# Reading a Nanobody Interface on the Flagellar Rod Protein FlgB

The target is FlgB, a flagellar basal body rod protein from an unclassified Solimonas bacterium; the chain shown may be only one domain of it. FlgB helps form the rod of the bacterial flagellum. The binder is a nanobody, a single antibody domain that reaches its target mainly through three loops, CDR1, CDR2 and CDR3. Residues are numbered sequentially along each chain as shown.

Target sequence: MSDPLSSVTFDLALASLDLSMARHRLIAANIANHATAGYEPQRLDFESHLAAINASAQAGAPQADVREQLRALVEGLPVEAQGGQTVQLDDEINQLLTNTLHYNAVLTGLGKLGALNKIAIDGAP

Starting nanobody sequence: QVQLQESGGGLVQAGGSLRLSCAASGSIANVYLATWYRQAPGKQREWVATMNRNGRISYASSVEGRFTLSRDNAKNTVYLQMNSLKPEDTAVYYCNLLTRRGDYWGQGTQVTVSS

Folding the sequences together gives this model.
Amino acid sequence: MSDPLSSVTFDLALASLDLSMARHRLIAANIANHATAGYEPQRLDFESHLAAINASAQAGAPQADVREQLRALVEGLPVEAQGGQTVQLDDEINQLLTNTLHYNAVLTGLGKLGALNKIAIDGAP
Amino acid sequence: QVQLQESGGGLVQAGGSLRLSCAASGSIANVYLATWYRQAPGKQREWVATMNRNGRISYASSVEGRFTLSRDNAKNTVYLQMNSLKPEDTAVYYCNLLTRRGDYWGQGTQVTVSS
Repeated sequence: MSDPLSSVTFDLALASLDLSMARHRLIAANIANHATAGYEPQRLDFESHLAAINASAQAGAPQADVREQLRALVEGLPVEAQGGQTVQLDDEINQLLTNTLHYNAVLTGLGKLGALNKIAIDGAP
Repeated sequence: QVQLQESGGGLVQAGGSLRLSCAASGSIANVYLATWYRQAPGKQREWVATMNRNGRISYASSVEGRFTLSRDNAKNTVYLQMNSLKPEDTAVYYCNLLTRRGDYWGQGTQVTVSS
């Protein structure tokens, strides 16, 4: 059902980049504060939400609903850490690496999608 | 570590009302998102309504004007008031909280709207 060149697919990819950037900042803050007493690491586990939004789009949800879900998710991004739990440094490093790989994969996909749109507009490979 | 319990579902005639509750075992004051989804048999899960940490409340176009999302931080509970119910609203309704500690789901509550 999803059209890879549709504006909804592009909106999902752009939201994924914003969310990955926010998660990168949270993980970096967790690492920087791993020895800080009272620091509580923050997580942003957005993949199941994006999967749910994508499933809605595939089931025929109106584009306005999909965009509003994405806007609400991105607008609510965390900005601060709070105390309470011990940071597991190895886990945070692994999550940072995994998040970087996801971010790069989305950037590559956007680059390919942009190239396809340019070919369609210009009429040449 | 957060457990969610939905309640308030049931059988209701078209045009009726129900209020769903999602009680959390911990504080909901700092959640990133509180979301209701629904899923009818054989269909994919459908977004219903979302409240984010900044107080933005958003509704799916299919329920806007009929459903109202709210919360009570003192009771750690999110509510979905459903008015003017239609047979197509029949589904299992799920509560989801996206928090700083993780993504948590309830087990769902059945809503059945008869014509």

The site combines helical and loop segments of the target, mostly between E40 and H49 and between D65 and V79. It is chemically mixed. Acidic residues (E40, D45, D65, E68, E75) lie among greasy ones (L44, L73, P78), with the basic R43 and R71 close by. In the starting model, CDR1 and CDR3 meet the first stretch, CDR2 meets the second, and the framework residues W47 and S61 add contacts around D65.

Every structure and every binding effect described here was computed, not measured. Each mutant was compared with the template, the best design so far, and replaced it only when predicted to be better.

## 1. Y32F

The first mutant carried one CDR1 mutation, Y32F, and was predicted to be deleterious. In the template, the side chain of Y32 hydrogen-bonded to target Q42 and to the backbone of R43, while packing against L44 and P78. F32 kept the packing but lost both hydrogen bonds. The likely reason is the missing hydroxyl, the only difference between the two side chains.

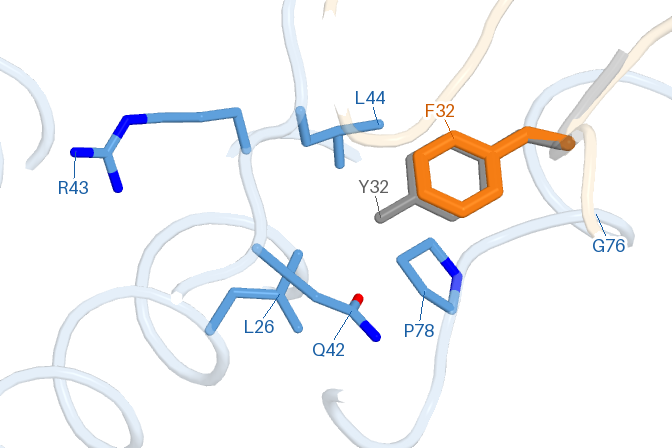
Y32F with the old side chain in gray, the new one in orange and target residues, including Q42, R43, L44 and P78, in blue. The close-ups each come from a single predicted structure, whose polar contacts are dashed; the description keeps to bonds found in a majority of the models.

## 2. V31I and Y32N

This mutant paired two neighboring CDR1 mutations, V31I and Y32N, and was expected to hurt binding badly. V31 had no steady contact with the target, whereas Y32 supplied the hydrogen bonds and packing just described. The model gave no reliable placement for the mutant, so there were no new contacts to read. Asparagine is polar but has no aromatic ring to cover L44 and P78, which may have mattered, though the mutations were not separated.

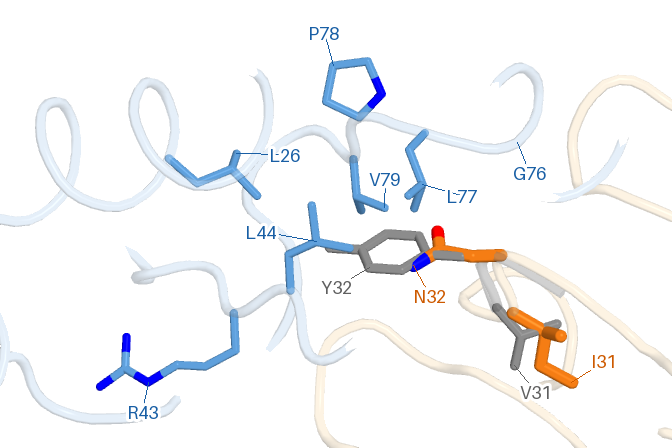
V31I and Y32N near target residues R43, L44, G76 and P78.

## 3. S58R and D103N

Here S58R in CDR2 was combined with D103N in CDR3, and the pair was computed to be strongly unfavorable. S58 had hydrogen-bonded to and packed against target E68; D103 had hydrogen-bonded to S48. The mutant's pose could not be trusted. An arginine near acidic E68 looks reasonable on charge alone, so the contacts do not explain this result.

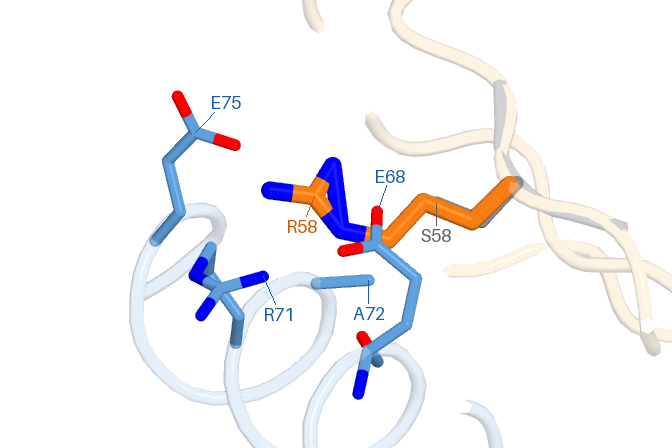
S58R, laid onto the earlier design's pose, near target residues E68, R71, A72 and E75.

## 4. Y32F, S58H and D103K

Three mutations, Y32F, S58H and D103K, were made together, and the mutant was predicted to be highly deleterious. The nanobody shifted on the target. F32 now packed against P78, V79 and E80, H58 hydrogen-bonded to E68 and E75 and packed on R71 and A72, and K103 only grazed H49. Elsewhere, N52 lost its hydrogen bond to the backbone of A72, and R53 its packing on G76. Y32F alone had been less damaging, so the additional loss probably came from S58H, D103K or the combination.

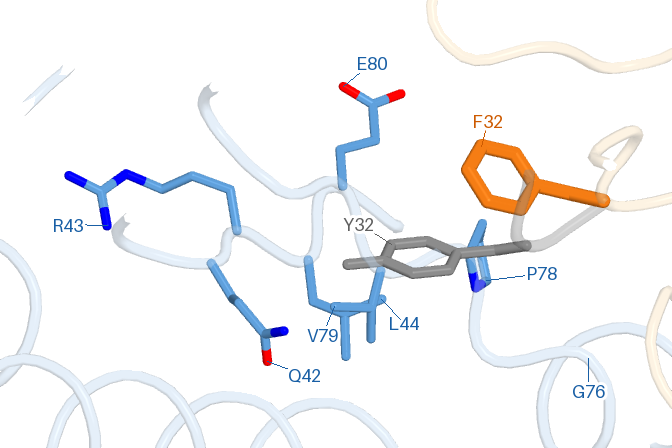
Y32F in the triple mutant, near target residues Q42, R43, L44, P78 and V79.

## 5. V31I, Y32N and R101S

This mutant had V31I and Y32N again, now with R101S in CDR3. It was expected to hurt severely. In the template, R101 formed a salt bridge with target E40, which an uncharged serine cannot do. Yet V31I and Y32N had already gone with a large predicted loss on their own, and no dependable pose emerged here, so the share due to R101S remains unknown.

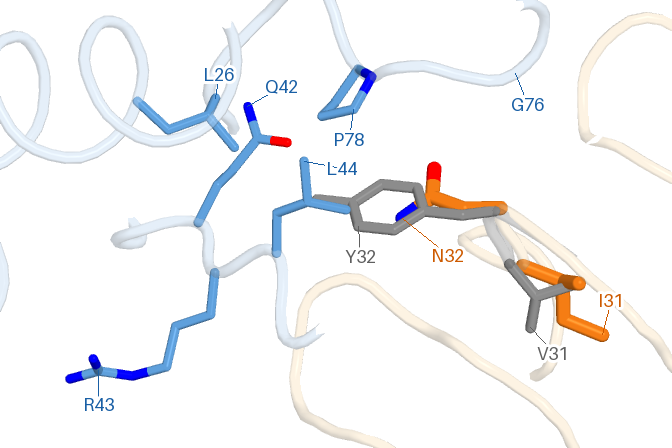
V31I and Y32N, laid onto the earlier design's pose, near target residues Q42, R43, L44 and P78.

## 6. R100S

A single CDR3 mutation, R100S, was computed to be favorable. R100 had packed against and formed a salt bridge with target E40, hydrogen-bonded to Q82, and paired backbone to backbone with R43. S100 gave up the first three but kept the backbone pairing and packed on Q42. Since R101 still formed a salt bridge with E40, the second arginine there may have been largely redundant. The template now carried S100.

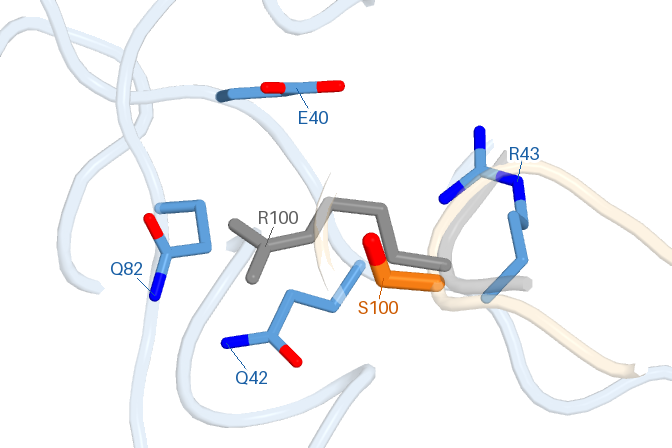
R100S near target residues E40, Q42, R43 and Q82.

## 7. N52H and R53N

Two adjacent CDR2 mutations, N52H and R53N, were together predicted to be severely deleterious. The side chain of N52 had hydrogen-bonded to the backbone of target A72, and the residue had packed on G76; R53 had packed on G76 and P78. No trustworthy pose was found for the mutant. The bulkier histidine and the shorter asparagine may both have fitted poorly, but the model cannot say which mattered more.

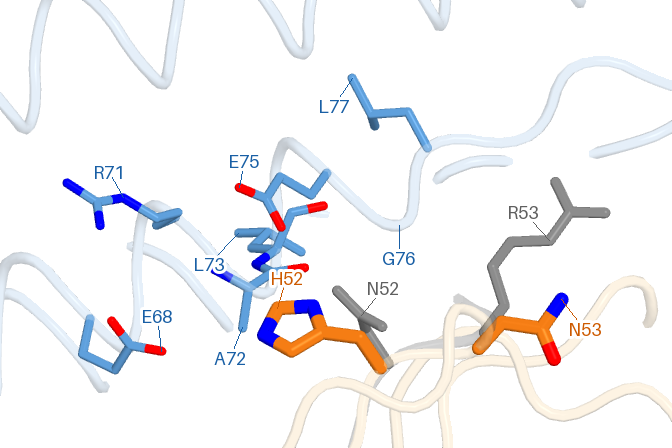
N52H and R53N, laid onto the earlier design's pose, near target residues A72, E75, G76 and L77.

## 8. A29H

The CDR1 mutation A29H was predicted to be neutral, so the template did not change. Alanine had made only a glancing contact with target E40, and histidine did no more. Its neighbor N30 lost some packing on Q82. A position this peripheral probably has little influence on binding, even when its side chain grows.

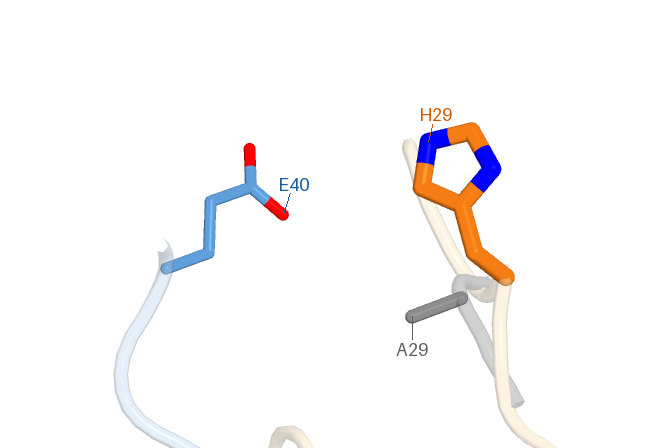
A29H near target residue E40.

## 9. R56N and S100R

R56N in CDR2 was combined with S100R, which restored the starting arginine in CDR3. The mutant was expected to be much worse than the template. R56 had formed salt bridges with target E68 and E75 and packed on R71 and A72, despite sharing a positive charge with R71. The mutant had no dependable pose. Arginine at 100 had earlier cost less than this, so losing the charge at 56 may have added to the damage.

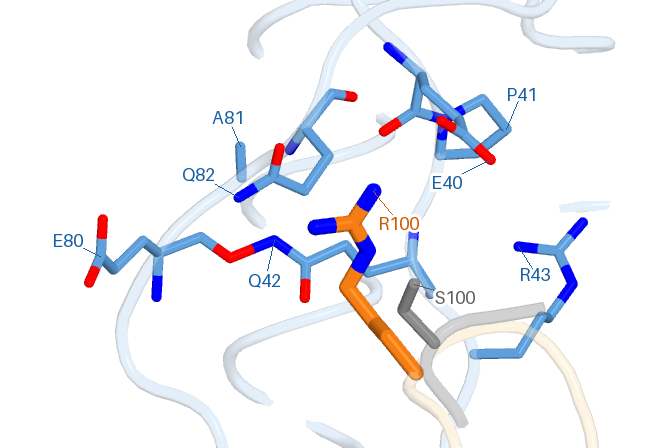
S100R, laid onto the earlier design's pose, near target residues E40, Q42, R43 and Q82.

## 10. Y32I and T50G

Y32I in CDR1 came with T50G in CDR2, and the mutant was computed to be highly unfavorable. I32 packed on G76 and P78 but lost the tyrosine's hydrogen bonds to Q42 and the backbone of R43, along with its packing on L44. T50 had only brushed A72, and G50 had no steady contact. W47 also lost packing on E68, and S100 on Q42. Isoleucine is greasy but cannot form side-chain hydrogen bonds, a plausible part of the loss.

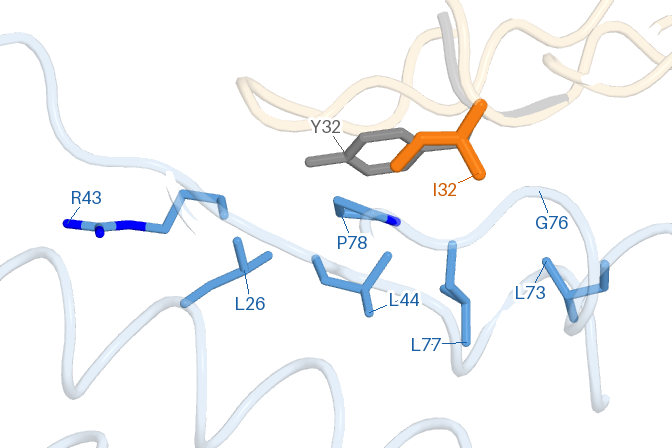
Y32I near target residues R43, L44, G76 and P78.

## 11. L98P and S100L

Both mutations, L98P and S100L, fell in CDR3, and together they were predicted to be severely deleterious. L98 had touched L44, D45 and L73 only lightly; S100 had packed on Q42 and paired its backbone with that of R43. The mutant's position on the target could not be assigned with confidence. Proline restricts the backbone, so it may have disturbed the loop, although S100L could equally be involved.

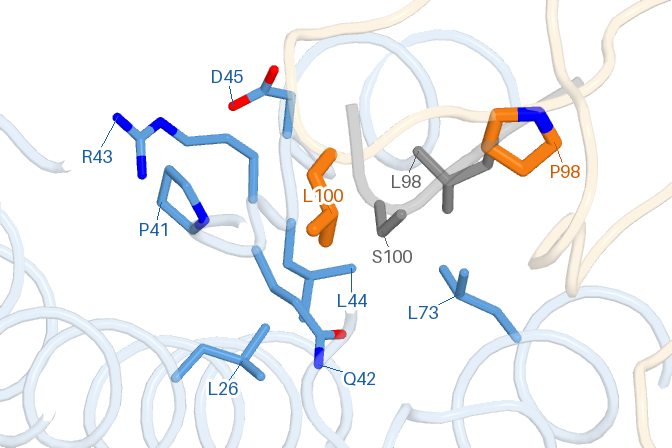
L98P and S100L, laid onto the earlier design's pose, near target residues Q42, R43, L44, D45 and L73.

## 12. T50S and L98W

T50S in CDR2 and L98W in CDR3 were made together, and the mutant was expected to help. W98 packed on target L44, D45, F46, H49 and L73, and its side chain hydrogen-bonded to the backbone of D45, where L98 had made only faint contact. S50 had no steady contact. D103 exchanged its hydrogen bond to S48 for one to H49, while N96 lost its own bond to H49. Tryptophan's large aromatic surface probably helped, though T50S was not tested apart from it. Both mutations joined the template.

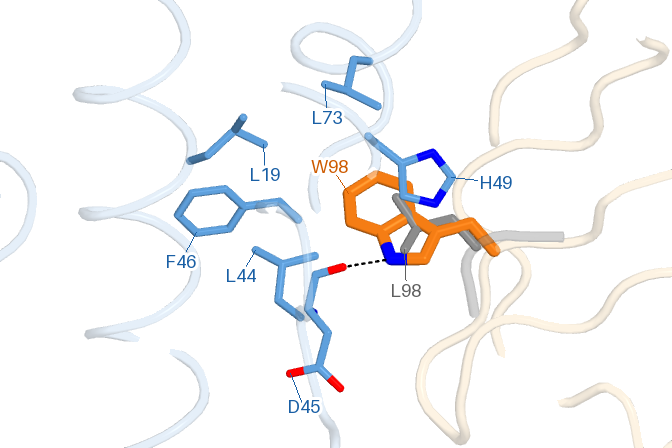
L98W near target residues L44, D45, F46, H49 and L73.

## 13. N30A, S58Y and D103T

This mutant combined N30A in CDR1, S58Y in CDR2 and D103T in CDR3, and was predicted to be beneficial. Y58 packed on R71 and A72 and hydrogen-bonded to E75, replacing the serine's contacts with E68. T103 kept the hydrogen bond to and packing on H49 that D103 had made, while A30 had no steady contact. There were costs: N52 and N54 lost hydrogen bonds to the target backbone, and R56 its salt bridge with E68. The larger, aromatic Y58 may have outweighed them, but the three mutations were not separated. All three entered the template.

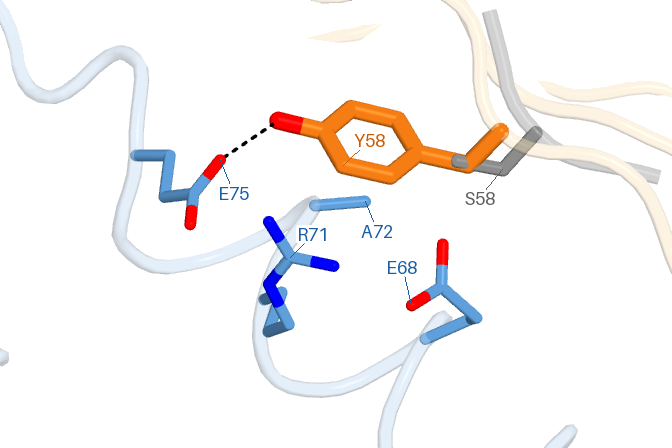
S58Y near target residues E68, R71, A72 and E75.

## 14. A30L, Y32P and S50D

A30L and Y32P in CDR1 were joined by S50D in CDR2, and the mutant was computed to be strongly unfavorable. Before the change, Y32 hydrogen-bonded to the backbone of R43 and packed on R43, L44 and P78, while A30 and S50 did little. The model did not settle on a credible pose. Proline has neither the ring nor the hydroxyl of tyrosine, a likely contributor, though the other two mutations cannot be excluded.

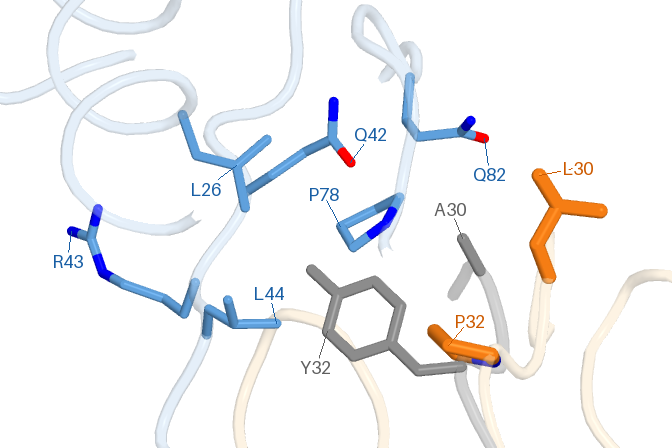
A30L and Y32P, laid onto the earlier design's pose, near target residues R43, L44, P78 and Q82.

## 15. V31I, W98L and T103D

Two of these mutations, W98L and T103D, restored earlier residues, and V31I accompanied them. The mutant was expected to hurt. L98 packed only on H49, losing the tryptophan's contacts with L44, D45, F46 and L73. D103 hydrogen-bonded to both S48 and H49, and I31 had no steady contact. The smaller leucine probably covered too little of the target, though the mutations were tested only together.

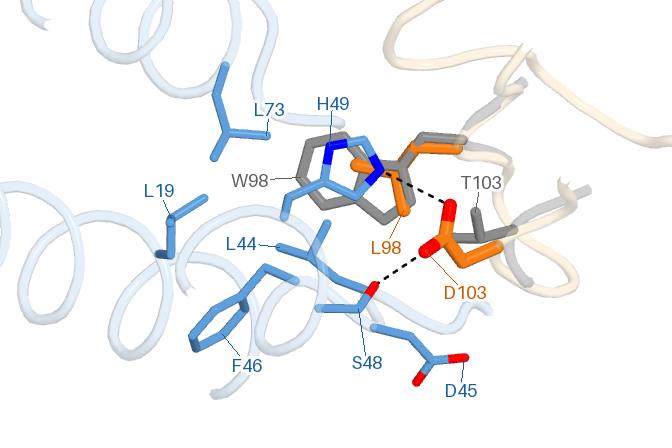
W98L and T103D near target residues L44, D45, F46, S48 and H49.

## 16. Y32S and N96D

Y32S in CDR1 and N96D in CDR3 were predicted to be highly deleterious together. S32 packed only on P78, losing its contacts with R43 and L44. N96 had barely reached H49, and D96 had no steady contact. The nanobody shifted: R53 lost its packing on G76 and P78, and W98 its packing on L44. Serine keeps a hydroxyl but has no aromatic ring, which suggests that the hydroxyl alone is not enough.

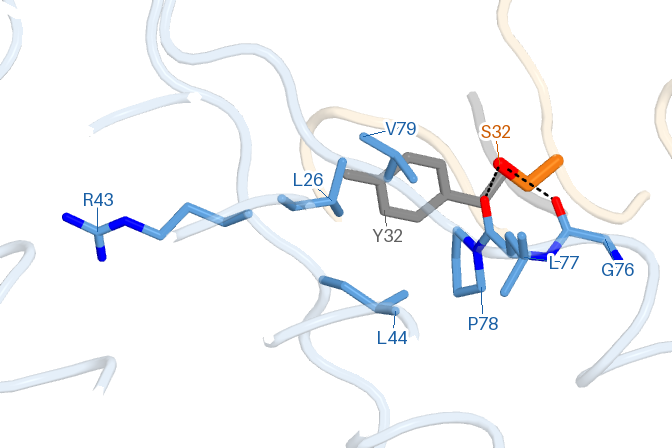
Y32S near target residues R43, L44, G76 and P78.

## 17. L33M, S50Y and W98Y

This mutant changed all three loops, with L33M, S50Y and W98Y, and was computed to be strongly unfavorable. The nanobody adopted a different pose. M33 packed on E68 and Q69 rather than A72, Y50 on A61, D65 and Q69, and Y98 on A72 instead of the surface around L44 and H49. With the whole arrangement changed, the contacts cannot show which mutation was responsible.

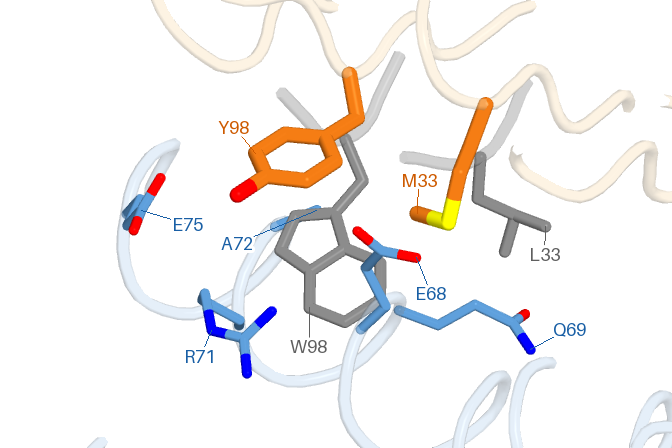
L33M and W98Y, with the old binder laid onto the new pose, near target residues E68, Q69, R71 and A72.

## 18. A30V and S50Y

A30V in CDR1 and S50Y in CDR2 were together expected to hurt severely. Neither original residue did much: A30 lacked a steady contact, and S50 only skimmed A72. Even so, the mutant had no reliable pose. Tyrosine is far larger than serine and may have crowded the interface, although A30V was changed too.

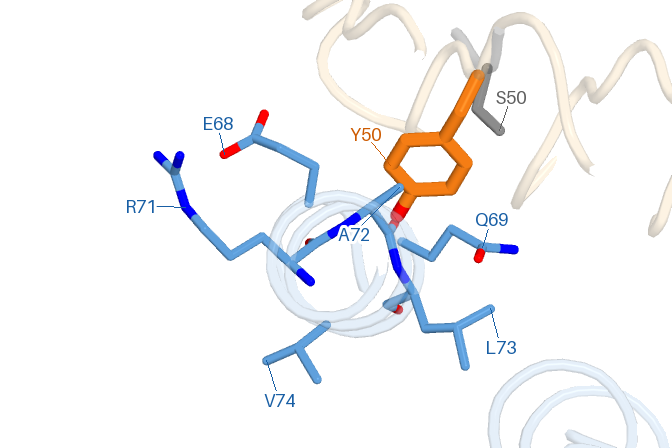
S50Y, laid onto the earlier design's pose, near target residues E68, Q69, A72 and L73.

## 19. A30L and S100K

A30L in CDR1 was paired with S100K in CDR3, and the mutant was predicted to be severely deleterious. K100 packed against and formed a salt bridge with E40, but the serine's packing on Q42 and backbone pairing with R43 disappeared. L30 only brushed Q42, and T103 lost its packing on H49. The new charge pair apparently did not repay these losses, perhaps because R101 already served E40.

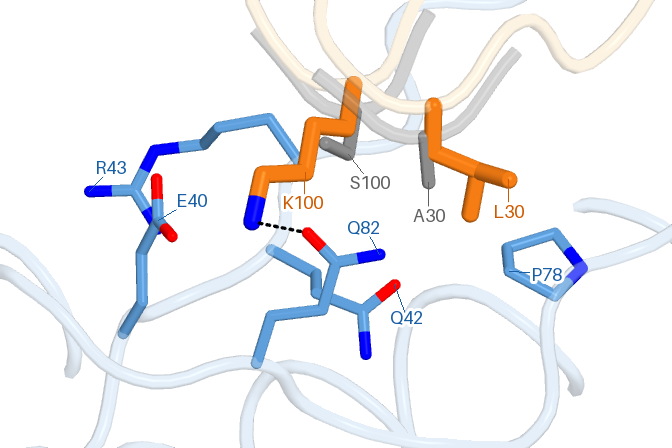
A30L and S100K near target residues E40, Q42, R43 and Q82.

## The final design

The best design was the mutant from section 13. It differs from the start by N30A, T50S, S58Y, L98W, R100S and D103T, and is predicted to be far better than the starting nanobody.

Final nanobody sequence: QVQLQESGGGLVQAGGSLRLSCAASGSIAAVYLATWYRQAPGKQREWVASMNRNGRIYYASSVEGRFTLSRDNAKNTVYLQMNSLKPEDTAVYYCNLWTSRGTYWGQGTQVTVSS

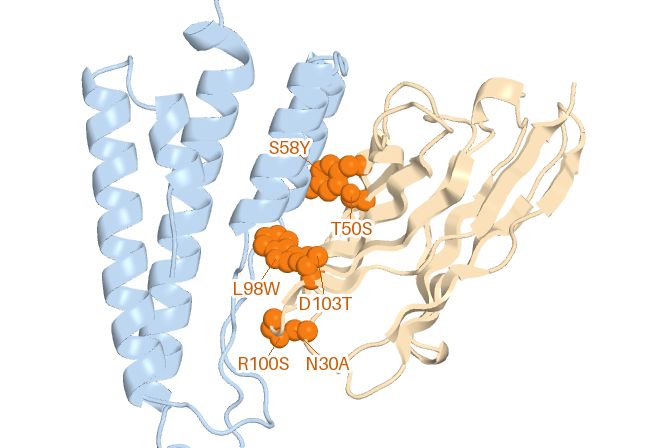
The whole final complex, with the target in pale blue, the nanobody in pale orange and the side chains that differ from the start as orange spheres.

## What this target wants from a binder

The predictions favor a tyrosine at binder position 32, where a ring can cover L44 and P78 and a hydroxyl can bond to the backbone of R43. Phenylalanine alone was worse, and asparagine, isoleucine, proline and serine all appeared in much worse mutants, though always with other mutations.

At position 98, a large aromatic side chain suits the surface formed by L44, D45, F46, H49 and L73. Tryptophan is favored; tyrosine, leucine and proline appeared only in combinations that did worse than tryptophan or failed. At position 58, tyrosine is the favored choice beside R71, A72 and E75, with the caution that it arrived with two other mutations.

Charge is best placed selectively. R101 faces E40 and R56 faces E75, and the mutants lacking either did badly, though neither loss was isolated. At position 100, a small serine beat arginine directly, and lysine fared poorly in combination, so a second positive charge near E40 seems unnecessary.

Position 50 appears to favor a small side chain: serine sits in the best design, while both mutants with tyrosine there did very poorly. N52 and R53 are best left alone until they are tested separately. Position 103 can contact H49 as either threonine or aspartate, and position 29 tolerated histidine. The framework residues W47 and S61 also contact the target around D65, but they were never varied, so their importance remains open.